An antibody Fv against a Rhizobium album lysozyme inhibitor domain

The starting design is an antibody Fv that sits across the strands and adjoining loops of a C-type lysozyme inhibitor domain-containing protein from Rhizobium album. All structures and effects on binding described here are computed, not measured.

Target: MAGLLVLSASGIPPAKATVLPSYAGSWDCGVGVFTFTRNTYDAGEGPLTAQRVDVEDGSYHFIFDDGYSFWVSVNGREMQWLSDASGDSFTCSRVTN

Starting design: VH: QVQLKESGPGILQPSQTLSLTCSFSGFSLSTYYTEFSWIRQPSGKGLEWLAHIYSLGGEAYNPSLKSRLKISKDTSNNQVFLKITSVDTADTATYYCVQHKFDYWGQGTSVTVSS VL: DIVLTQSPGSLAVSLGQRATISCRASESLKMIFFNLLHWYQQKPGQPPKLLIYRASTRASGIPDRFSGSGSRTDFTLTINPVEADDVATYYCQQSVNNTYTFGAGTKLEIK

The two are predicted to dock like this:
């Protein structure tokens, strides 16, 4: 009998909800620890929620409602962070627990 | 109108502590833009960066001078500070307060460490 | 520490000619897409004034006869054509990571 359908339990693709971006986690930037979720950024004064996170060539542009913005780029266990607002820049190391 | 104005002692003696104040006015800054540097220039010589205070409250220092430097800010009173301990004649210079993002410079304050 | 080496130390150029000033960094100044190398002009008795930021972007009000080029470690400021008002000392400055360092400066004169 041709056409017997074998159902798979993997019909749901929830990968977006469970896959964290490369910048997620905590980073030692020298001046402090920067902690990221998918859409939040915390430099030690509590989380700020980004209005949008844009992607360009594997780098991420965090944009906030009040005009604050910065770039991050992750390569292995290093992050480069650059503020559009201040021009401040850091090379950060991933914090391991 | 945007202004940064440095103030300091003018003249001091070797081994004393140099205290500088930068007062800023004429613009509205969020905490995101409250980064500053101190830069000095001896007469007829080049520019030397001393210290930077980040918009997020951290600090960086010129490594050759780090043990003698302390930068701080009070954004609620629109001020940035620099201390240099154990001064000598090599610290004689014009001292500038700088906000890098918008290229704001004070006119500078002259400091002479008398020999 | 990042060291910036500027050359030449001084330069004499005729009015209407091209001036070229070099800045070489001891390590890459690239952060993300951006080369964090900046050019300043300083006239006697005045604080420095920003000309070019992030290697190649002119600051507001700077005429297009000033241009910047280069990437990573090798950068150039070009003034073409040179005018009498351009007599000044020119500095490169980097802003990568926890330090802000200046080149030693290049004095431009009209011959």
């Amino acid at each position: 009998m041709a056409g017997l359908l074998v159902l798979s339990a993997s019909g749901i693709p929830p990968a977006k909800a469970t896959v964290l971006p490369s910048y997620a986690g905590s980073w030692d930037c020298g001046v402090g620890v920067f902690t990221f979720t998918r859409n939040t950024y915390d430099a030690g004064e509590g989380p700020l929620t980004a209005q949008r996170v844009d992607v360009e060539d594997g780098s991420y542009h965090f944009i906030f409602d009040d005009g604050y913005s910065f770039w991050v780029s992750v390569n292995g266990r290093e992050m480069q962070w650059l503020s559009d607002a201040s021009g401040d820049s850091f090379t950060c190391s991933r914090v391991t627990n | 109108q945007v202004q940064l104005k440095e103030s300091g002692p003018g003249i001091l003696q070797p081994s004393q502590t140099l205290s500088l104040t930068c007062s800023f006015s004429g613009f509205s800054l969020s905490t995101y833009y409250t980064e500053f540097s101190w830069i000095r220039q001896p007469s007829g010589k080049g520019l030397e960066w001393l210290a930077h205070i980040y918009s997020l409250g951290g600090e960086a220092y010129n490594p050759s001078l780090k043990s003698r430097l302390k930068i701080s800010k009070d954004t609620s009173n629109n001020q940035v500070f620099l201390k240099i301990t154990s001064v000598d004649t090599a610290d004689t210079a014009t001292y500038y307060c700088v906000q890098h993002k918008f290229d704001y410079w004070g006119q500078g304050t002259s400091v002479t460490v008398s020999s | 520490d990042i060291v910036l080496t500027q050359s030449p130390g001084s330069l004499a150029v005729s009015l209407g000619q091209r001036a070229t000033i070099s800045c070489r960094a001891s390590e890459s100044l690239k952060m993300i897409f951006f080369n964090l190398l900046h050019w300043y002009q300083q006239k006697p008795g005045q604080p420095p004034k920003l000309l070019i930021y992030r290697a190649s972007t002119r600051a507001s009000g700077i005429p297009d006869r000033f241009s910047g080029s280069g990437s990573r470690t090798d950068f150039t400021l070009t003034i073409n054509p040179v005018e009498a008002d351009d007599v000044a000392t020119y500095y490169c400055q980097q802003s990568v990571n926890n330090t802000y360092t200046f080149g030693a400066g290049t004095k431009l004169e009209i011959k």

Numbering is sequential along each chain. Antibody residues are marked VH or VL, and unmarked residues are the target's.

VL CDR1 lays hydrophobic side chains over Trp71, Gln80 and Leu82, while VL CDR3 hydrogen-bonds along the strand from Asp88 to Thr91. VH CDR2 meets Val31, Phe34, Asp88 and Phe90, and VH CDR1 and CDR3 reach the loop from Asp84 to Ser86. Each mutant is built on and compared with the reference, the best design so far, initially this one.

The first substitution is VH Lys101 to Asn. The lysine hydrogen-bonds to the Asp84 backbone and rests against Ala85 and Ser86. The mutant ranks worse and is dropped. Asparagine touches only Ser86, adding a bond between backbones, so the narrower hold on the loop may be the cost in this setting.

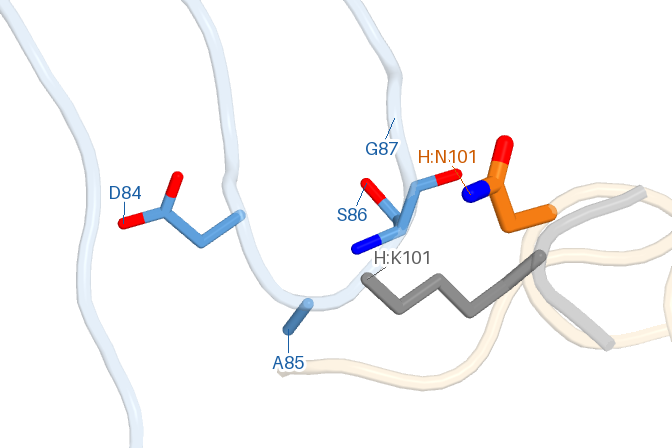
VH Lys101 to Asn beside Asp84 to Gly87, with the old side chain gray, the new one orange and target residues blue. Each close-up shows one of several predicted models, with close polar atoms joined by dashes; a bond that most other predictions lack is treated as absent in the text.

VH Tyr33 to Leu comes with VL Phe34 to Val. The tyrosine lies against Ala85, the phenylalanine against Trp71 and Leu82. Together they are expected to hurt. The replacements only graze Ala85 and Leu82, respectively, and VL Phe33 leaves Glu56, Asp57 and Ser59. Thinner packing is the likely cause, though the two effects cannot be separated.

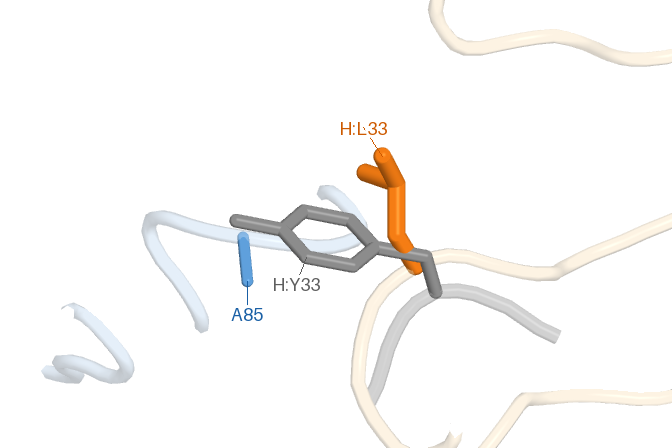
VH Tyr33 to Leu beside Ala85.

The next mutant combines VH Tyr54 to Thr and VL Asn97 to Leu. The tyrosine covers Val31, Asp88 and Phe90, and the asparagine hydrogen-bonds to Ser89 and Thr91. It ranks far worse. No reliable pose emerges, so contacts cannot explain why, although leucine has no side-chain hydrogen bonds to offer.

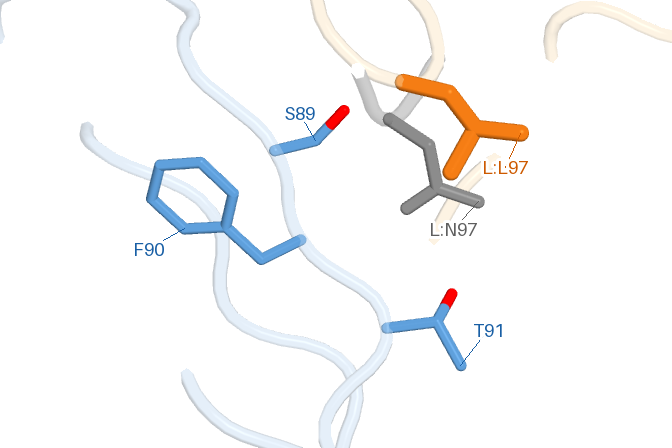
VL Asn97 to Leu, with Ser89, Phe90 and Thr91.

VH Tyr33 to Asp and VL Phe34 to Arg put charges in place of the rings on Ala85 and on Trp71 and Leu82. This pair is expected to hurt badly. Aspartate finds Tyr68 and hydrogen-bonds to Ser83 and Ser86, while arginine keeps only Leu82. Both replacements of VL Phe34 give up Trp71, suggesting that this aromatic contact matters, but neither is tested alone.

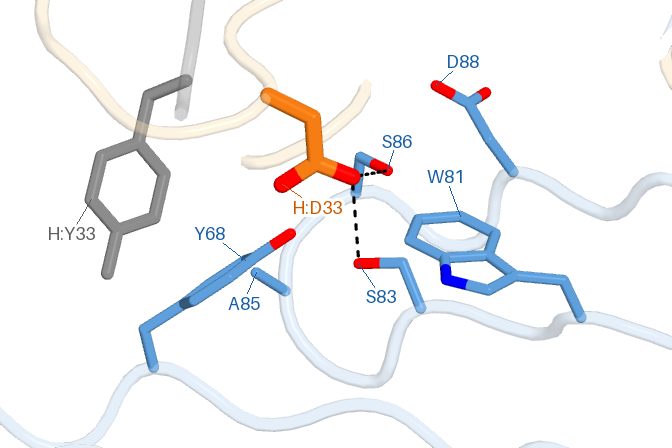
VH Tyr33 to Asp near Tyr68, Ser83, Ala85 and Ser86, with the old binder laid onto the new pose.

VH Leu56 to Phe is paired with VL Met31 to Phe. The leucine touches Phe34, and the methionine Gln80, Ser89 and Phe90. The mutant ranks better and becomes the reference. Both rings keep those partners, with VH Phe56 adding Val31 and Phe90, and VL Phe31 adding Trp81 and Leu82. Broad, flat side chains probably cover these largely nonpolar patches more fully.

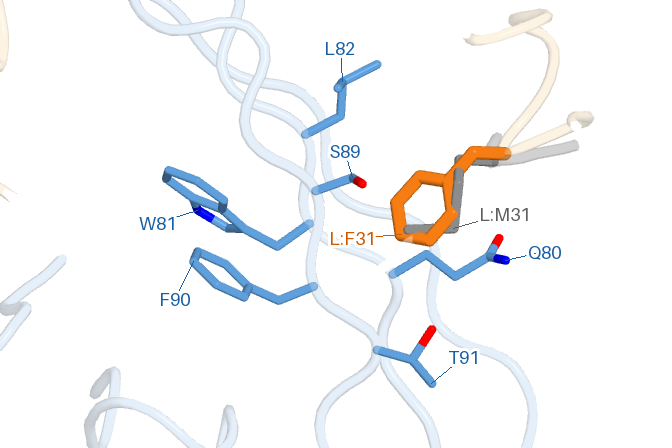
VL Met31 to Phe beside Gln80 to Leu82 and Ser89 to Thr91.

VL Phe31 to Asp replaces the ring now spanning Gln80, Trp81, Leu82, Ser89 and Phe90. The result ranks far worse. Aspartate keeps Gln80 and hydrogen-bonds to Ser89 but loses the rest. New hydrogen bonds, here and from VH CDR2, apparently cannot repay the lost packing.

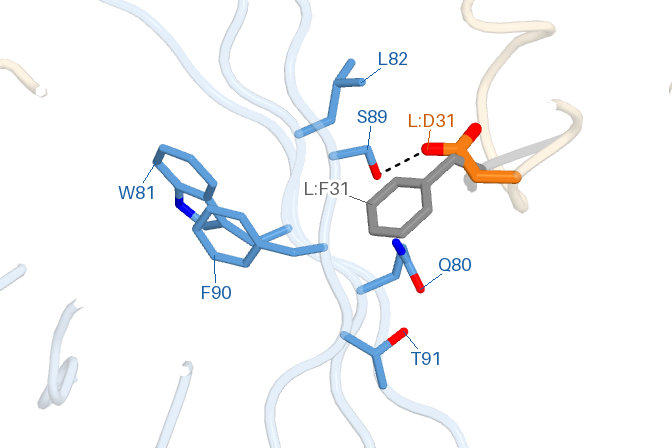
VL Phe31 to Asp beside Gln80 to Leu82 and Ser89 to Thr91.

VH Lys101 to Asn returns on the current reference, where the lysine touches only Ala85. This time it is expected to help, and it is kept. Asparagine hydrogen-bonds to the backbones of Asp84 and Ala85 and leans on Ser86. The reversal probably reflects context: the same substitution that earlier removed a bond to Asp84 now supplies one.

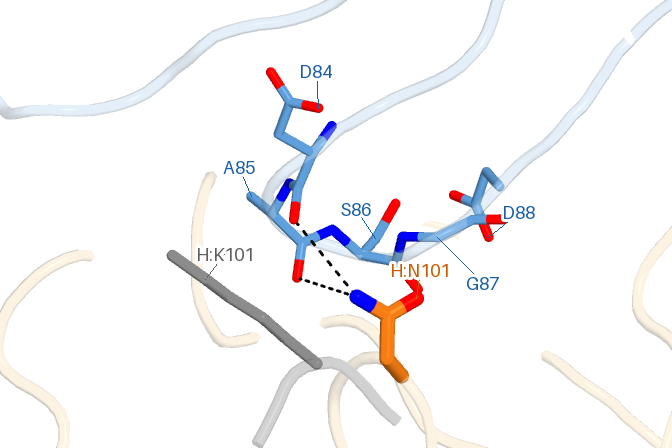
VH Lys101 to Asn beside Asp84 to Asp88.

VL Phe31 to Ser and VL Val96 to Gln change the ring lying across the Trp81 and Phe90 strands and a valine that brushes Ser89. They rank far worse. Serine holds only a hydrogen bond to Ser89, glutamine remains peripheral, and the backbone bonds from VL Ile32 to Gln80 and VL Ser95 to Ser89 disappear. Losing the ring is the likelier cause.

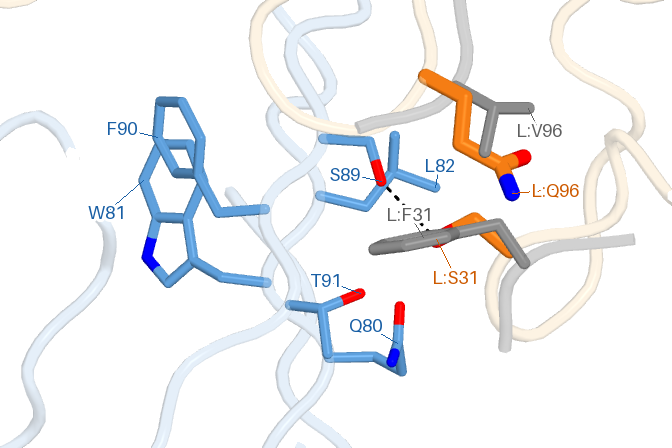
VL Phe31 to Ser and VL Val96 to Gln, with Gln80 to Leu82 and Ser89 to Thr91.

VH Tyr54 to Trp accompanies VL Asn97 to Gly, altering the ring on Val31, Asp88 and Phe90 and the residue bonded to Ser89 and Thr91. The combination is expected to hurt. Tryptophan keeps the tyrosine's partners and adds a bond to Asp88, whereas glycine holds Ser89 but releases Thr91. That loss, or glycine's flexibility, may outweigh the gain.

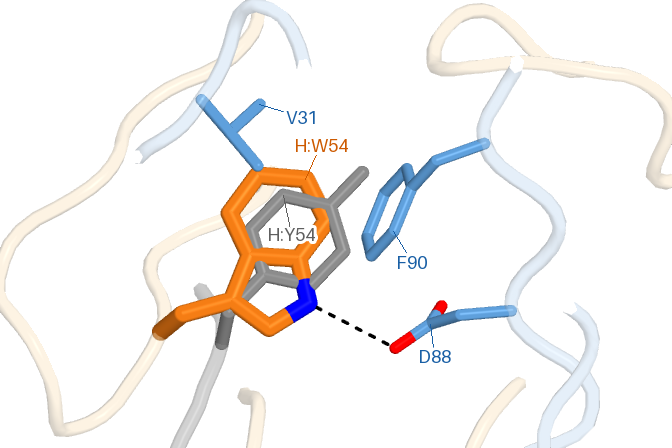
VH Tyr54 to Trp beside Val31, Asp88 and Phe90.

VL Phe31 to Met restores the starting residue where the ring contacts Gln80 to Leu82, Ser89 and Phe90. This mutant ranks far worse. Methionine reaches only Gln80 and Ser89. As a single reversion, it shows that VL Phe31 contributes in its own right, and suggests that shape matters as well as hydrophobicity.

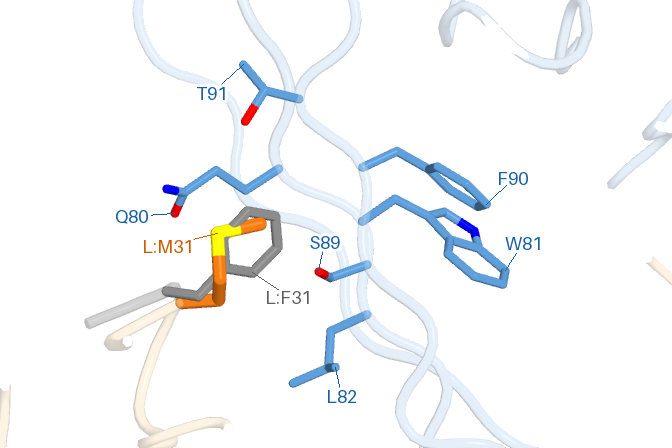
VL Phe31 to Met beside Gln80 to Leu82 and Ser89 to Thr91.

VH Thr31 to Glu changes a residue with no lasting target contact. The ranking is essentially unchanged, and the reference stands. Glutamate finds no steady partner either, which is presumably why its charge matters little.

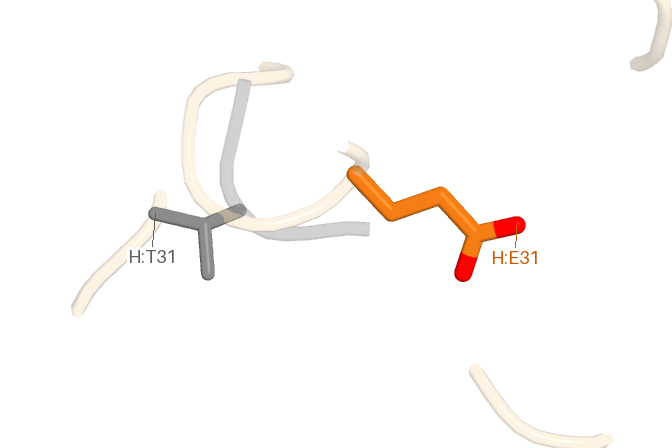
VH Thr31 to Glu, with the old binder laid onto the new pose and no target residue near enough to draw.

VL Phe31 to Thr puts a short, branched side chain in place of the ring bridging the Trp81 and Phe90 strands. It is expected to hurt greatly. Threonine only skims Gln80 and Ser89, and VL Ile32 loses Trp71 and Val72. VH Glu35 gains bonds to Ser83 and Ser86, but again polar gains elsewhere seem unable to replace the ring.

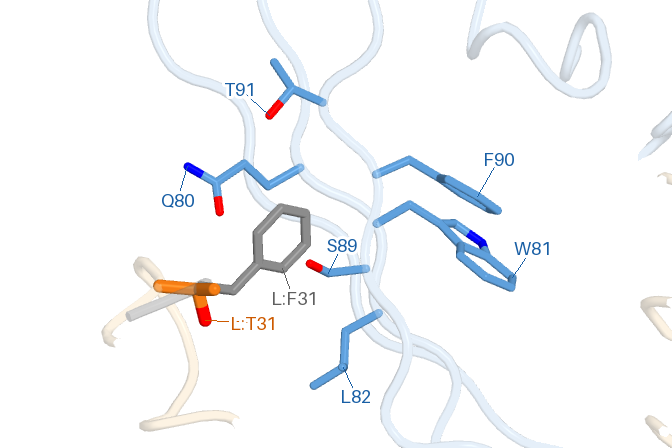
VL Phe31 to Thr beside Gln80 to Leu82 and Ser89 to Thr91.

VH Tyr54 to Leu is combined with VH Asn101 to Leu. The tyrosine sits on Val31, Asp88 and Phe90, while the asparagine holds Asp84 to Ser86. The mutant ranks about level and is not kept. VH Leu54 retains Val31 and Phe90, and VH Leu101 makes a backbone bond to Ser86 and touches Gly87. Both may be tolerated, or their effects may cancel.

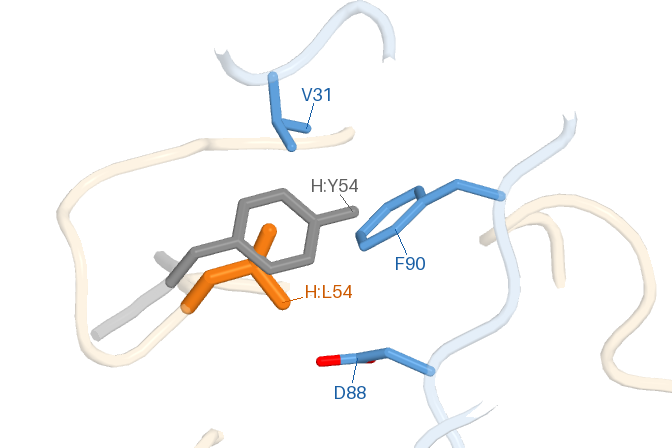
VH Tyr54 to Leu beside Val31, Asp88 and Phe90.

VH Tyr54 to Asn comes with VL Phe33 to Ile, replacing that same tyrosine and a ring on Glu56 and Trp71. The pair ranks better, and both enter the reference. Isoleucine keeps both partners, and asparagine keeps Asp88 and Phe90. Nearby, VH Ser55 regains hydrogen bonds to Asp88, VH Phe56 reaches Trp81, and VH Glu35 no longer sits close to the like-charged Asp88. The benefit may lie in this resettling of neighbors, though neither substitution can be credited alone.

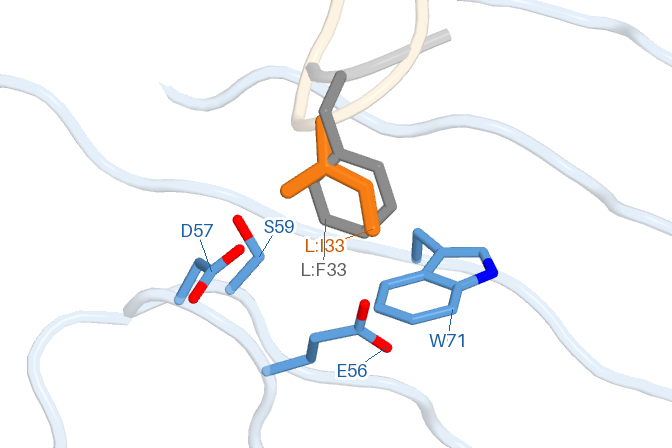
VL Phe33 to Ile beside Glu56, Asp57, Ser59 and Trp71.

VH Glu35 to Trp and VL Asn97 to Asp change a glutamate against Ser86 and the asparagine bonded to Ser89 and Thr91. They are expected to hurt. Tryptophan adds a bond to the Ser86 backbone and aspartate preserves the asparagine's bonds, so the direct contacts offer little explanation. Neighboring VL Asn98 shifts its contacts and loses Asp88, which may contribute.

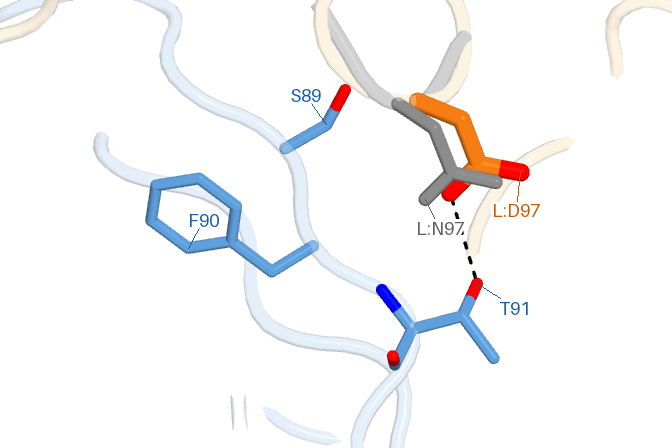
VL Asn97 to Asp beside Ser89, Phe90 and Thr91.

VH Asn54 to Ser is paired with VL Ile33 to Phe. The asparagine lies on Asp88 and Phe90, the isoleucine on Glu56 and Trp71. The ranking hardly moves, and the reference stays. Serine only brushes Val31, Asp88 and Phe90, while phenylalanine keeps isoleucine's partners and adds Ser59. Close packing at VH position 54 appears dispensable.

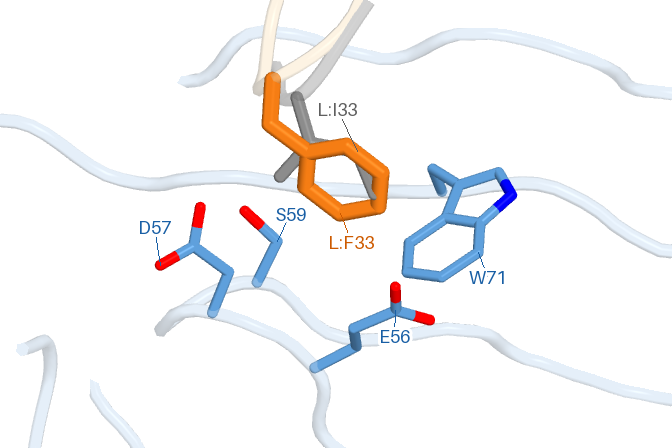
VL Ile33 to Phe beside Glu56, Asp57, Ser59 and Trp71.

The best design overall carries VH Tyr54 to Asn, VH Leu56 to Phe, VH Lys101 to Asn, VL Met31 to Phe and VL Phe33 to Ile. It ranks far better than the start, and its confidently predicted interface also includes a salt bridge from VL Arg54 to Asp84.

Final design: VH: QVQLKESGPGILQPSQTLSLTCSFSGFSLSTYYTEFSWIRQPSGKGLEWLAHINSFGGEAYNPSLKSRLKISKDTSNNQVFLKITSVDTADTATYYCVQHNFDYWGQGTSVTVSS VL: DIVLTQSPGSLAVSLGQRATISCRASESLKFIIFNLLHWYQQKPGQPPKLLIYRASTRASGIPDRFSGSGSRTDFTLTINPVEADDVATYYCQQSVNNTYTFGAGTKLEIK

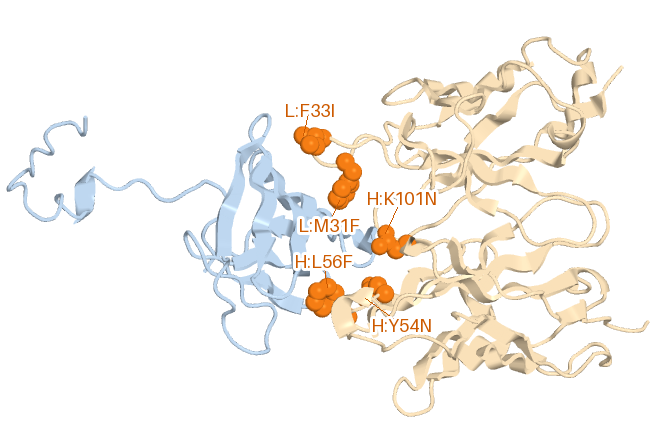
The final complex, with the target pale blue, the binder pale orange and side chains that differ from the start as orange spheres.

Against this target, the predictions most clearly favor phenylalanine at VL position 31, spread across Gln80 to Leu82, Ser89 and Phe90. Around it they favor hydrophobic cover, with VL Ile32 and VL Phe34 over Trp71 and Leu82, and VH Phe56 over Val31, Phe34 and Phe90, though none of these is tested alone. Polar contacts complete the site: VH Ser55 on Asp88, VL Asn97 on Ser89 and Thr91, and VH Asn101 where it can reach the backbone of Asp84 and Ala85. VH position 54 accepts a small polar residue, and VL position 33 either isoleucine or phenylalanine. The predictions argue against small, polar or flexible replacements for VL Phe31 and, on the weaker evidence of paired substitutions, against replacing VL Asn97 or removing the rings of VH Tyr33 and VL Phe34 together.